Engineer: The target is a DUF910 family protein from Oceanobacillus.

Target sequence: MNSVYDVRMLLKRFGTFVYSRDRIGDLILMESELEELYKLGFISQQLYISGKLVLQKERNALEEAERGQSHE

Starting nanobody, numbered sequentially along the chain: EVQLVESGGGLVQPGGSLTLSCAASGSIGSNEAMAWYRQAPGKKRELVAGIRDSGNTHYADSVKGRFTISRDNAKNSVYLQMNSLRAEDTAVYYCAVIDVDTAEVTHWGQGTLVTVSS

Modelled complex:
């Protein structure tokens, strides 16, 4: 797992589509769906942790960018 | 090598029911899930349901409440009970094995056709 796109493709493989105008909300929902697949045993712990870290990194970057814009 | 053989497809009226079976030959490991996929004409192959050796299940949103996946470990077989069938359920249904380390399908069956039409 190297990108948010990779997580989207994994979730799509399991019949889950997460697309909205709310980018941060999408990342939160994608993490929740990824965790459920892991808890049910459909993906390994390594795949889950890798995907979770990618989603959290992107979420942090988007939140930092929003704060930076507000402090211009 | 694992081989997967589906059966139970056919023609059924809307609102009807059908049971699909998948017999696996060879070894299905503890690091693998079994699943049903389907492909409608002109569409991409999509997950319908998955099941683990633990009995844990996962369903596509489009079939929740209508379809039930089950597994008989002694027979090395997986079943899909399809109820309240609709025209949009018309597809070739494939049995599959998923490697949970990669989340990729490693083996496909040949498929069984389900047609829902009045």
């Amino acid at each position: 797992m190297n990108s948010v796109y990779d997580v989207r493709m994994l979730l799509k493989r399991f019949g889950t589509f997460v697309y909205s105008r709310d980018r941060i909300g999408d990342l939160i929902l994608m993490e929740s769906e990824l965790e459920e697949l892991y808890k049910l045993g459909f993906i390994s712990q390594q795949l889950y942790i890798s995907g979770k870290l990618v989603l959290q990194k992107e979420r942090n970057a988007l939140e930092e960018a929003e704060r930076g814009q507000s402090h211009e | 090598e694992v081989q997967l053989v589906e059966s139970g497809g056919g023609l059924v009226q809307p609102g009807g029911s059908l049971t699909l079976s998948c017999a696996a030959s060879g070894s299905i490991g503890s690091n693998e899930a079994m699943a049903w996929y389907r492909q409608a004409p002109g569409k991409k192959r999509e997950l319908v349901a998955g099941i683990r050796d633990s009995g844990n299940t996962h369903y596509a949103d489009s079939v929740k409440g209508r379809f039930t996946i089950s597994r008989d470990n002694a027979k090395n077989s997986v079943y899909l009970q399809m109820n309240s069938l609709r025209a949009e359920d018309t597809a070739v249904y494939y049995c599959a094995v998923i490697d949970v380390d990669t989340a990729e399908v490693t083996h496909w069956g040949q498929g069984t056709l389900v047609t829902v039409s009045s």

Analyst: All structures and binding outcomes here are predictions from modeled interfaces, not measurements.

Engineer: In the binder's CDR3, Val100 rests against target Phe42 and Ile43 and shares a backbone hydrogen bond with Ser44. What does V100Q do?

Analyst: Predicted binding is reduced. Gln100 keeps the Ile43 and Ser44 interactions but loses Phe42, probably because a polar amide suits that aromatic ring less well than valine does.

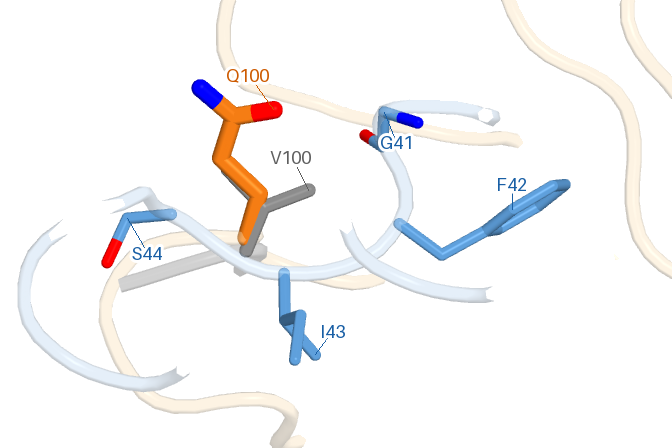
V100Q beside target Phe42, Ile43 and Ser44, with the old side chain gray, the new one orange and target residues blue. The close-ups each come from a single predicted structure, whose polar contacts are dashed; some don't hold up in repeat predictions, and the text doesn't count them.

Engineer: Thr102, also in CDR3, only grazes target Arg13 and Leu47. How does T102G fare?

Analyst: It ranks lower. Gly102 is just as peripheral, but its neighbors shift: binder Val100 gains target Gly41, while binder Ile98 and Ala103 lose target Phe14 and Leu10, respectively. Glycine may loosen the loop.

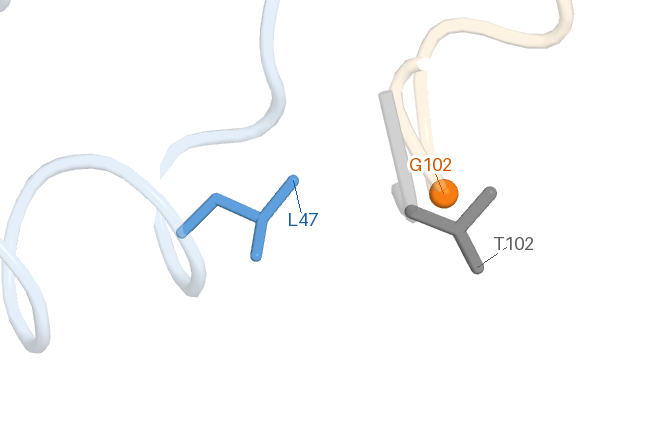
T102G near target Leu47.

Engineer: And T102Y, at that same lightly touching position?

Analyst: Predicted binding is weaker. The ring adds no substantial contact, and the contacts don't explain the drop. Threonine may support the loop's shape better than either replacement.

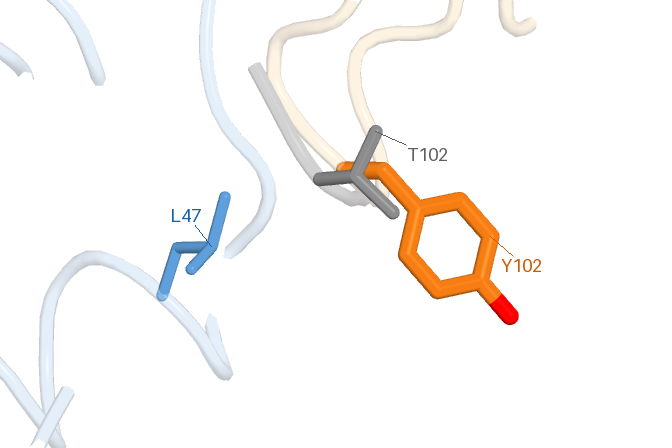
T102Y near target Leu47.

Engineer: Glu104 in CDR3 forms a salt bridge with target Arg13. What happens with E104Q?

Analyst: Predicted binding is improved, and this mutant becomes the current lead. Neutral Gln104 gives up the salt bridge and only brushes Arg13, so its contacts don't account for the gain. Possibly the charge costs more in lost hydration than the pairing repays.

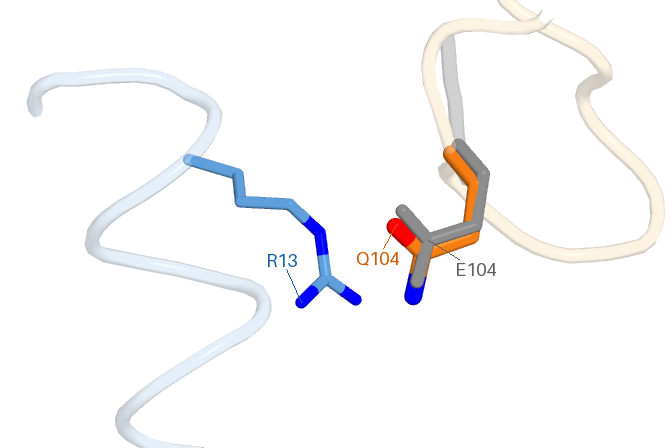
E104Q beside target Arg13.

Engineer: With E104Q carried forward, what about N56R? Asn56 in CDR2 lies against target Leu40 and hydrogen-bonds to its backbone.

Analyst: Predicted affinity is much lower. Arg56 still touches Leu40, but the hydrogen bond is gone. The short amide seems better sized to reach that backbone.

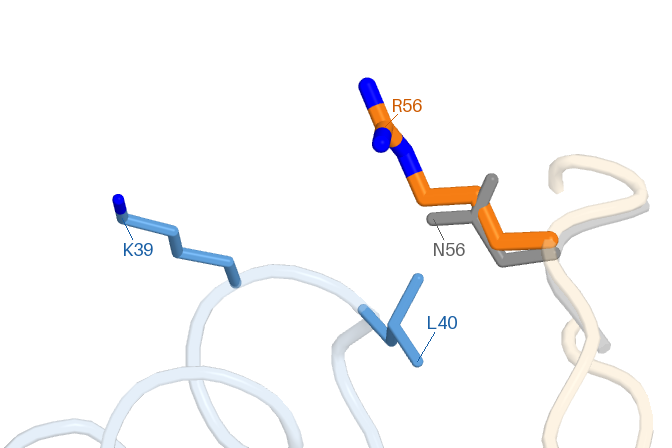
N56R with target Lys39 and Leu40.

Engineer: Ala103 in CDR3 touches target Leu10 and Phe14, and its backbone hydrogen-bonds to Arg13. How does A103H compare?

Analyst: It ranks lower than the current lead. His103 keeps Leu10 and the hydrogen bond but trades Phe14 for target Leu47. Binder Asp61 gains hydrogen bonds, while binder Tyr37 and Val100 lose theirs and Ile98 leaves target Phe14. The polar ring probably fits this hydrophobic patch poorly and shifts the binder.

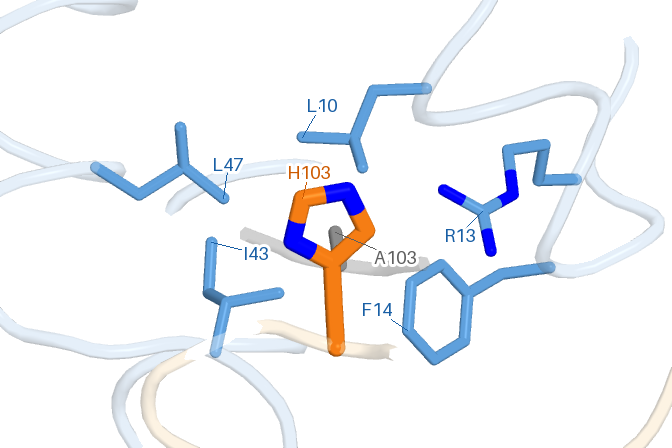
A103H among target Leu10, Arg13, Phe14 and Leu47.

Engineer: Arg52 in CDR2 lies along target Gly41 and Phe42, hydrogen-bonding to the Gly41 backbone. What does R52W give?

Analyst: Far weaker predicted binding. This mutant has no reliably modeled placement, so its contacts are unknown. A rigid, bulky indole may not fit where a slender, flexible chain does.

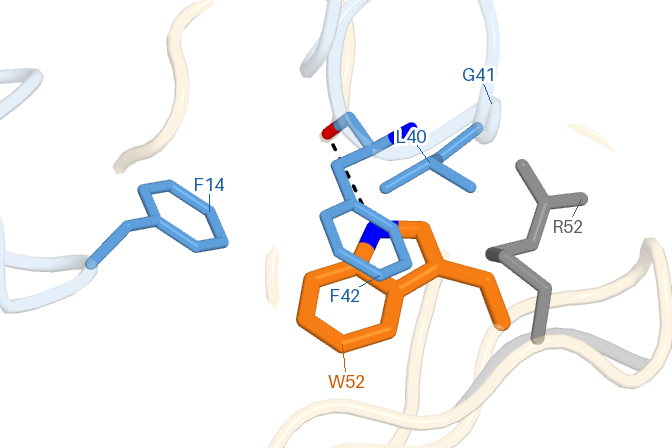
R52W with target Phe14, Leu40, Gly41 and Phe42.

Engineer: Back to binder Val100, which meets target Phe42, Ile43 and Ser44. What about V100G?

Analyst: Predicted binding is greatly reduced, and the bound arrangement is too uncertain to describe. Glycine removes the hydrophobic side chain and frees the backbone, and either could matter.

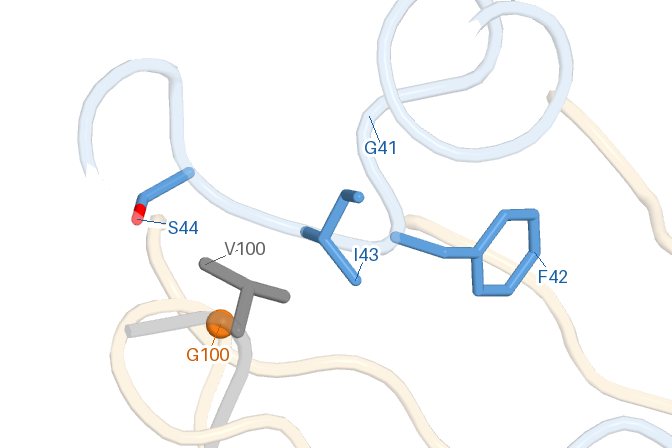
V100G beside target Phe42, Ile43 and Ser44.

Engineer: How about A103V, where the binder's alanine touches target Leu10 and Phe14 and bonds to Arg13?

Analyst: Predicted affinity is higher, making A103V/E104Q the current lead. Val103 keeps those interactions and also nestles against Arg13. In the binder framework, Ala60 now touches target Gly15 and Asp61 forms a backbone hydrogen bond with it, although binder Tyr37 and Ile98 lose their links to target Arg13 and Phe14. A small, branched hydrophobe likely fills the space better than alanine without crowding it.

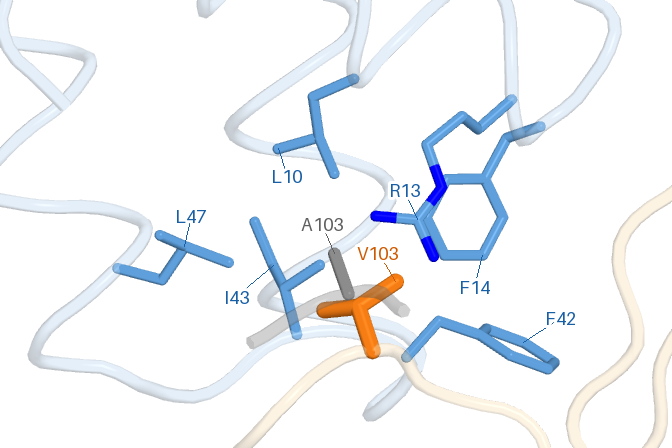
A103V among target Leu10, Arg13 and Phe14.

Engineer: On that background, His58 in CDR2 contacts target Phe14, Leu37 and Phe42 and hydrogen-bonds to the Phe14 backbone. What does H58V do?

Analyst: The mutant ranks far lower. Val58 retains only Phe42, and the framework contacts with target Gly15 disappear. Valine cannot make the side-chain hydrogen bond and is probably too short to span this site.

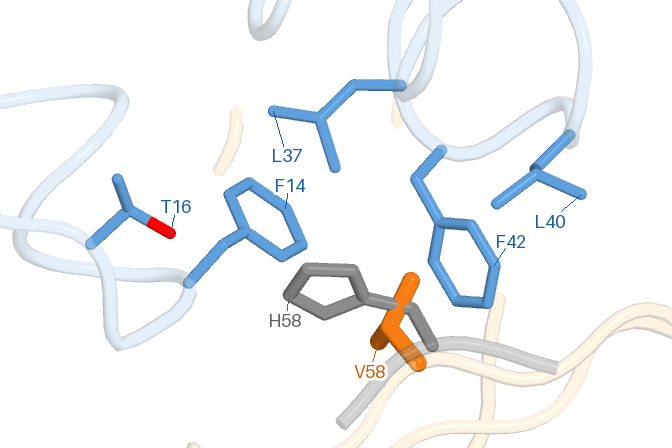
H58V with target Phe14, Leu37 and Phe42.

Engineer: Binder Asn56 still touches target Leu40 and bonds to its backbone. How does N56R behave in the current lead?

Analyst: Predicted binding is again much weaker. This time Arg56 touches Leu40 and hydrogen-bonds to the backbone of target Lys39 instead. A bond to the neighboring residue apparently cannot replace the close fit of asparagine.

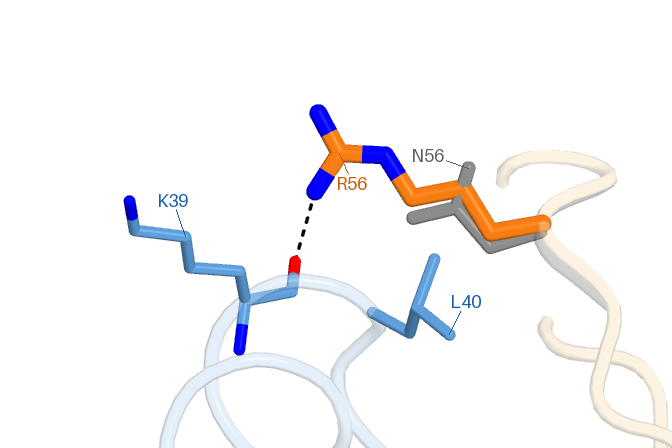
N56R with target Lys39 and Leu40.

Engineer: What about R52K, given that the binder's arginine lies along target Gly41 and Phe42 and bonds to the Gly41 backbone?

Analyst: Predicted binding is essentially unchanged, and the current lead keeps Arg52. Lys52 touches both residues without the hydrogen bond. That suggests a long, flexible, positive side chain matters more here than the bond itself.

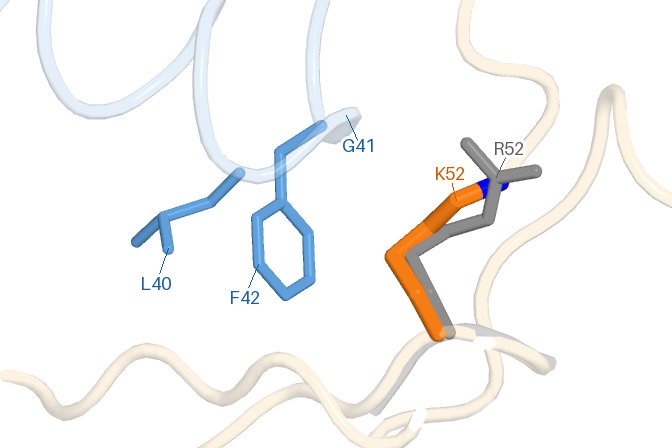
R52K beside target Leu40, Gly41 and Phe42.

Engineer: Binder Val103 sits against target Leu10, Arg13 and Phe14, with a backbone hydrogen bond to Arg13. Where does V103P rank?

Analyst: Lower. Pro103 keeps Leu10, Phe14 and the hydrogen bond, but leans on target Leu47 instead of Arg13. Its ring may constrain the loop or fill the space less well.

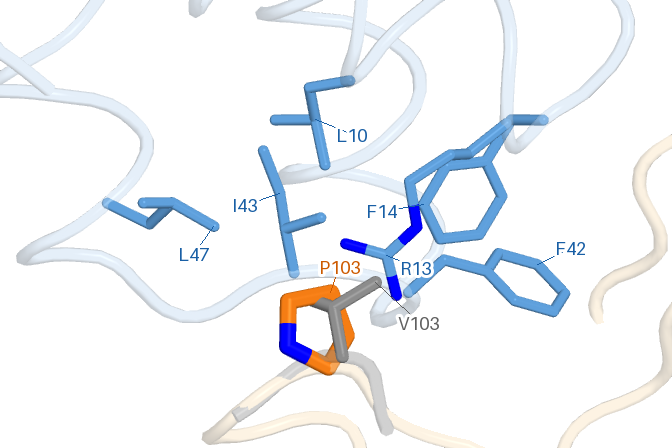
V103P among target Leu10, Arg13, Phe14 and Leu47.

Engineer: And V103W, starting from those same valine contacts?

Analyst: Predicted affinity is far lower. Trp103 touches target Leu10, Arg13, Phe14 and Leu47, yet loses the backbone hydrogen bond. Its bulk probably pushes the loop out of position despite the broader contact.

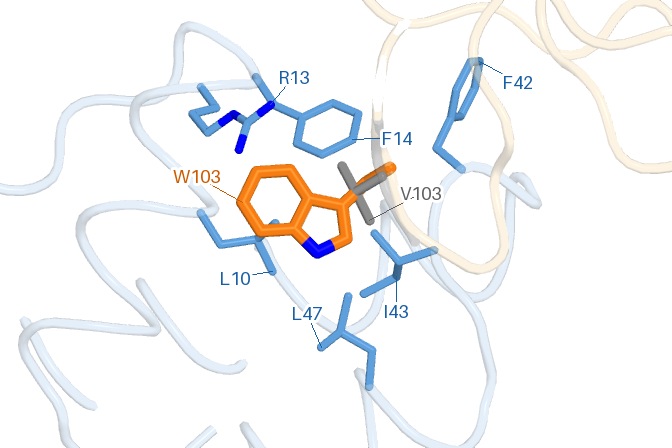
V103W among target Leu10, Arg13, Phe14 and Leu47.

Engineer: Binder His58 spans target Phe14, Leu37 and Phe42. What comes of H58M?

Analyst: A large reduction in predicted binding. Met58 reaches both phenylalanines but loses Leu37 and the bond to the Phe14 backbone, and binder Ala60 leaves target Gly15. Hydrophobic contact alone seems insufficient here.

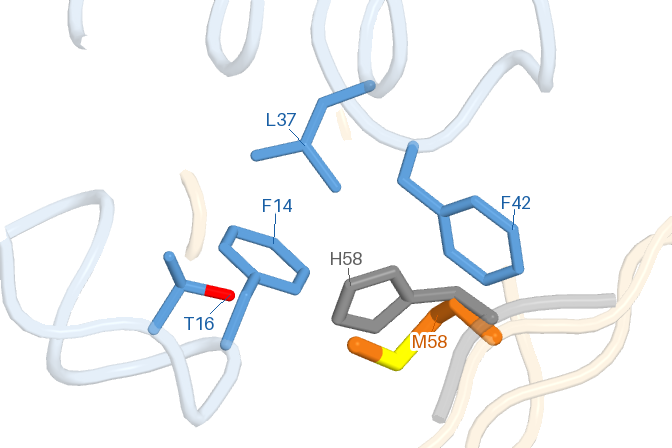
H58M with target Phe14, Leu37 and Phe42.

Engineer: Ile51 in CDR2 makes only glancing contact with target Phe42. What does I51L change?

Analyst: Predicted binding is weaker. Leu51 has the same marginal contact, so the interface offers no clear reason. The different branching might alter how CDR2 is supported.

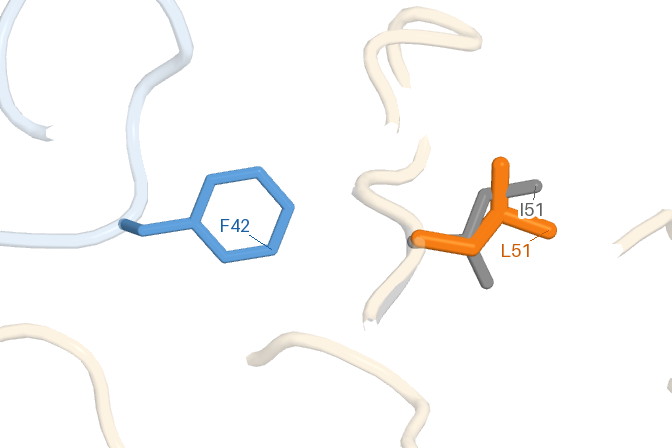
I51L near target Phe42.

Engineer: Tyr59 in CDR2 just skims target Phe14. How does Y59D fare?

Analyst: It ranks about the same, so Tyr59 stays. Asp59 has no consistent contact with the target, suggesting that this side chain contributes little to the interface.

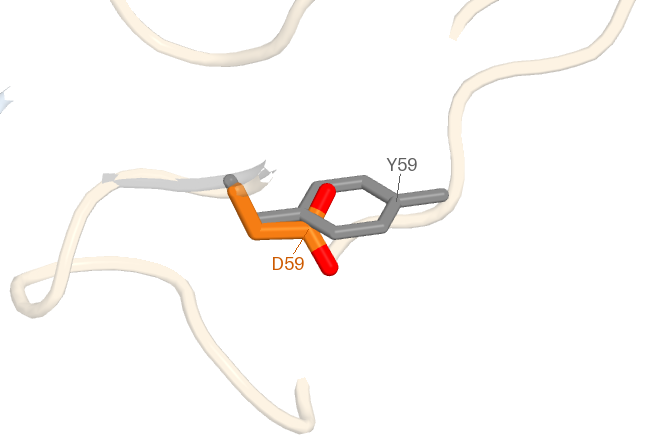
Y59D, with no target residue close enough to be drawn.

Engineer: What about H58Y, where the binder's histidine bonds to the target's Phe14 backbone and touches Phe14, Leu37 and Phe42?

Analyst: Predicted binding is sharply reduced. Tyr58 preserves all those interactions and even adds a hydrogen bond to target Thr16. However, binder Ala60 and Asp61 lose target Gly15, and binder Val103 no longer nestles against target Arg13. The larger ring may satisfy its own site while displacing the surrounding interface.

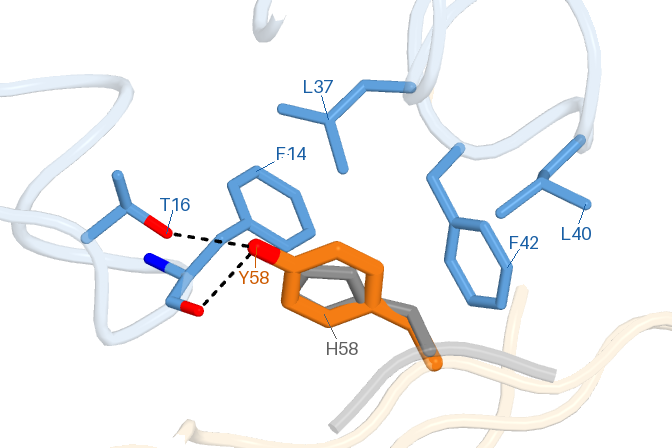
H58Y with target Phe14, Thr16, Leu37 and Phe42.

Engineer: Which design is best overall?

Analyst: A103V/E104Q. Its predicted binding is stronger than the starting nanobody's, and its interface is modeled with moderate confidence.

Final sequence: EVQLVESGGGLVQPGGSLTLSCAASGSIGSNEAMAWYRQAPGKKRELVAGIRDSGNTHYADSVKGRFTISRDNAKNSVYLQMNSLRAEDTAVYYCAVIDVDTVQVTHWGQGTLVTVSS

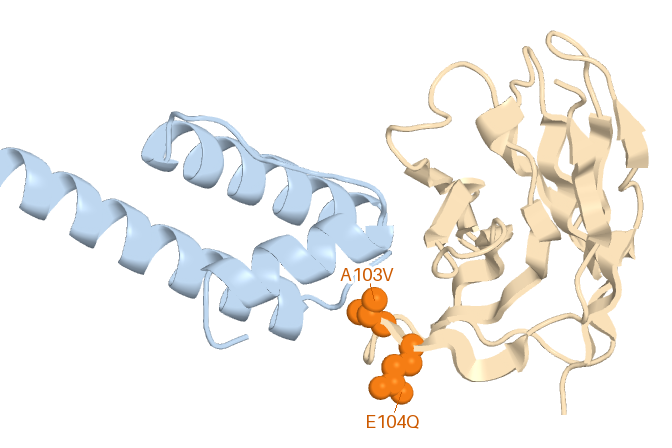
The whole final complex, with the target pale blue, the binder pale orange and the A103V/E104Q side chains as orange spheres.

Engineer: What does this target want from a binder?

Analyst: The predictions favor closely sized side chains around target Phe14 and Phe42, together with hydrogen bonds to the nearby target backbone.

In the binder's CDR2, they favor histidine at 58, which bridges both phenylalanines and bonds to the Phe14 backbone, and asparagine at 56, which bonds to the Leu40 backbone. Position 52 suits a long, flexible, positive residue, either arginine or lysine.

In CDR3, they favor compact hydrophobes: valine at 100 against target Phe42, and valine at 103 against target Leu10, Arg13 and Phe14. Neutral glutamine is preferred to glutamate at 104. Binder Ala33 and Leu47 add contact with target Phe42 and Phe14, respectively, while binder Ala60 and Asp61 meet target Gly15.

The binder changes most strongly disfavored are tryptophan at 52 or 103, arginine at 56, glycine at 100, and valine, methionine or tyrosine at 58. Glutamine at 100 and histidine or proline at 103 also rank lower. The predictions favor keeping Ile51 and Thr102 as well, even though both hardly reach the target.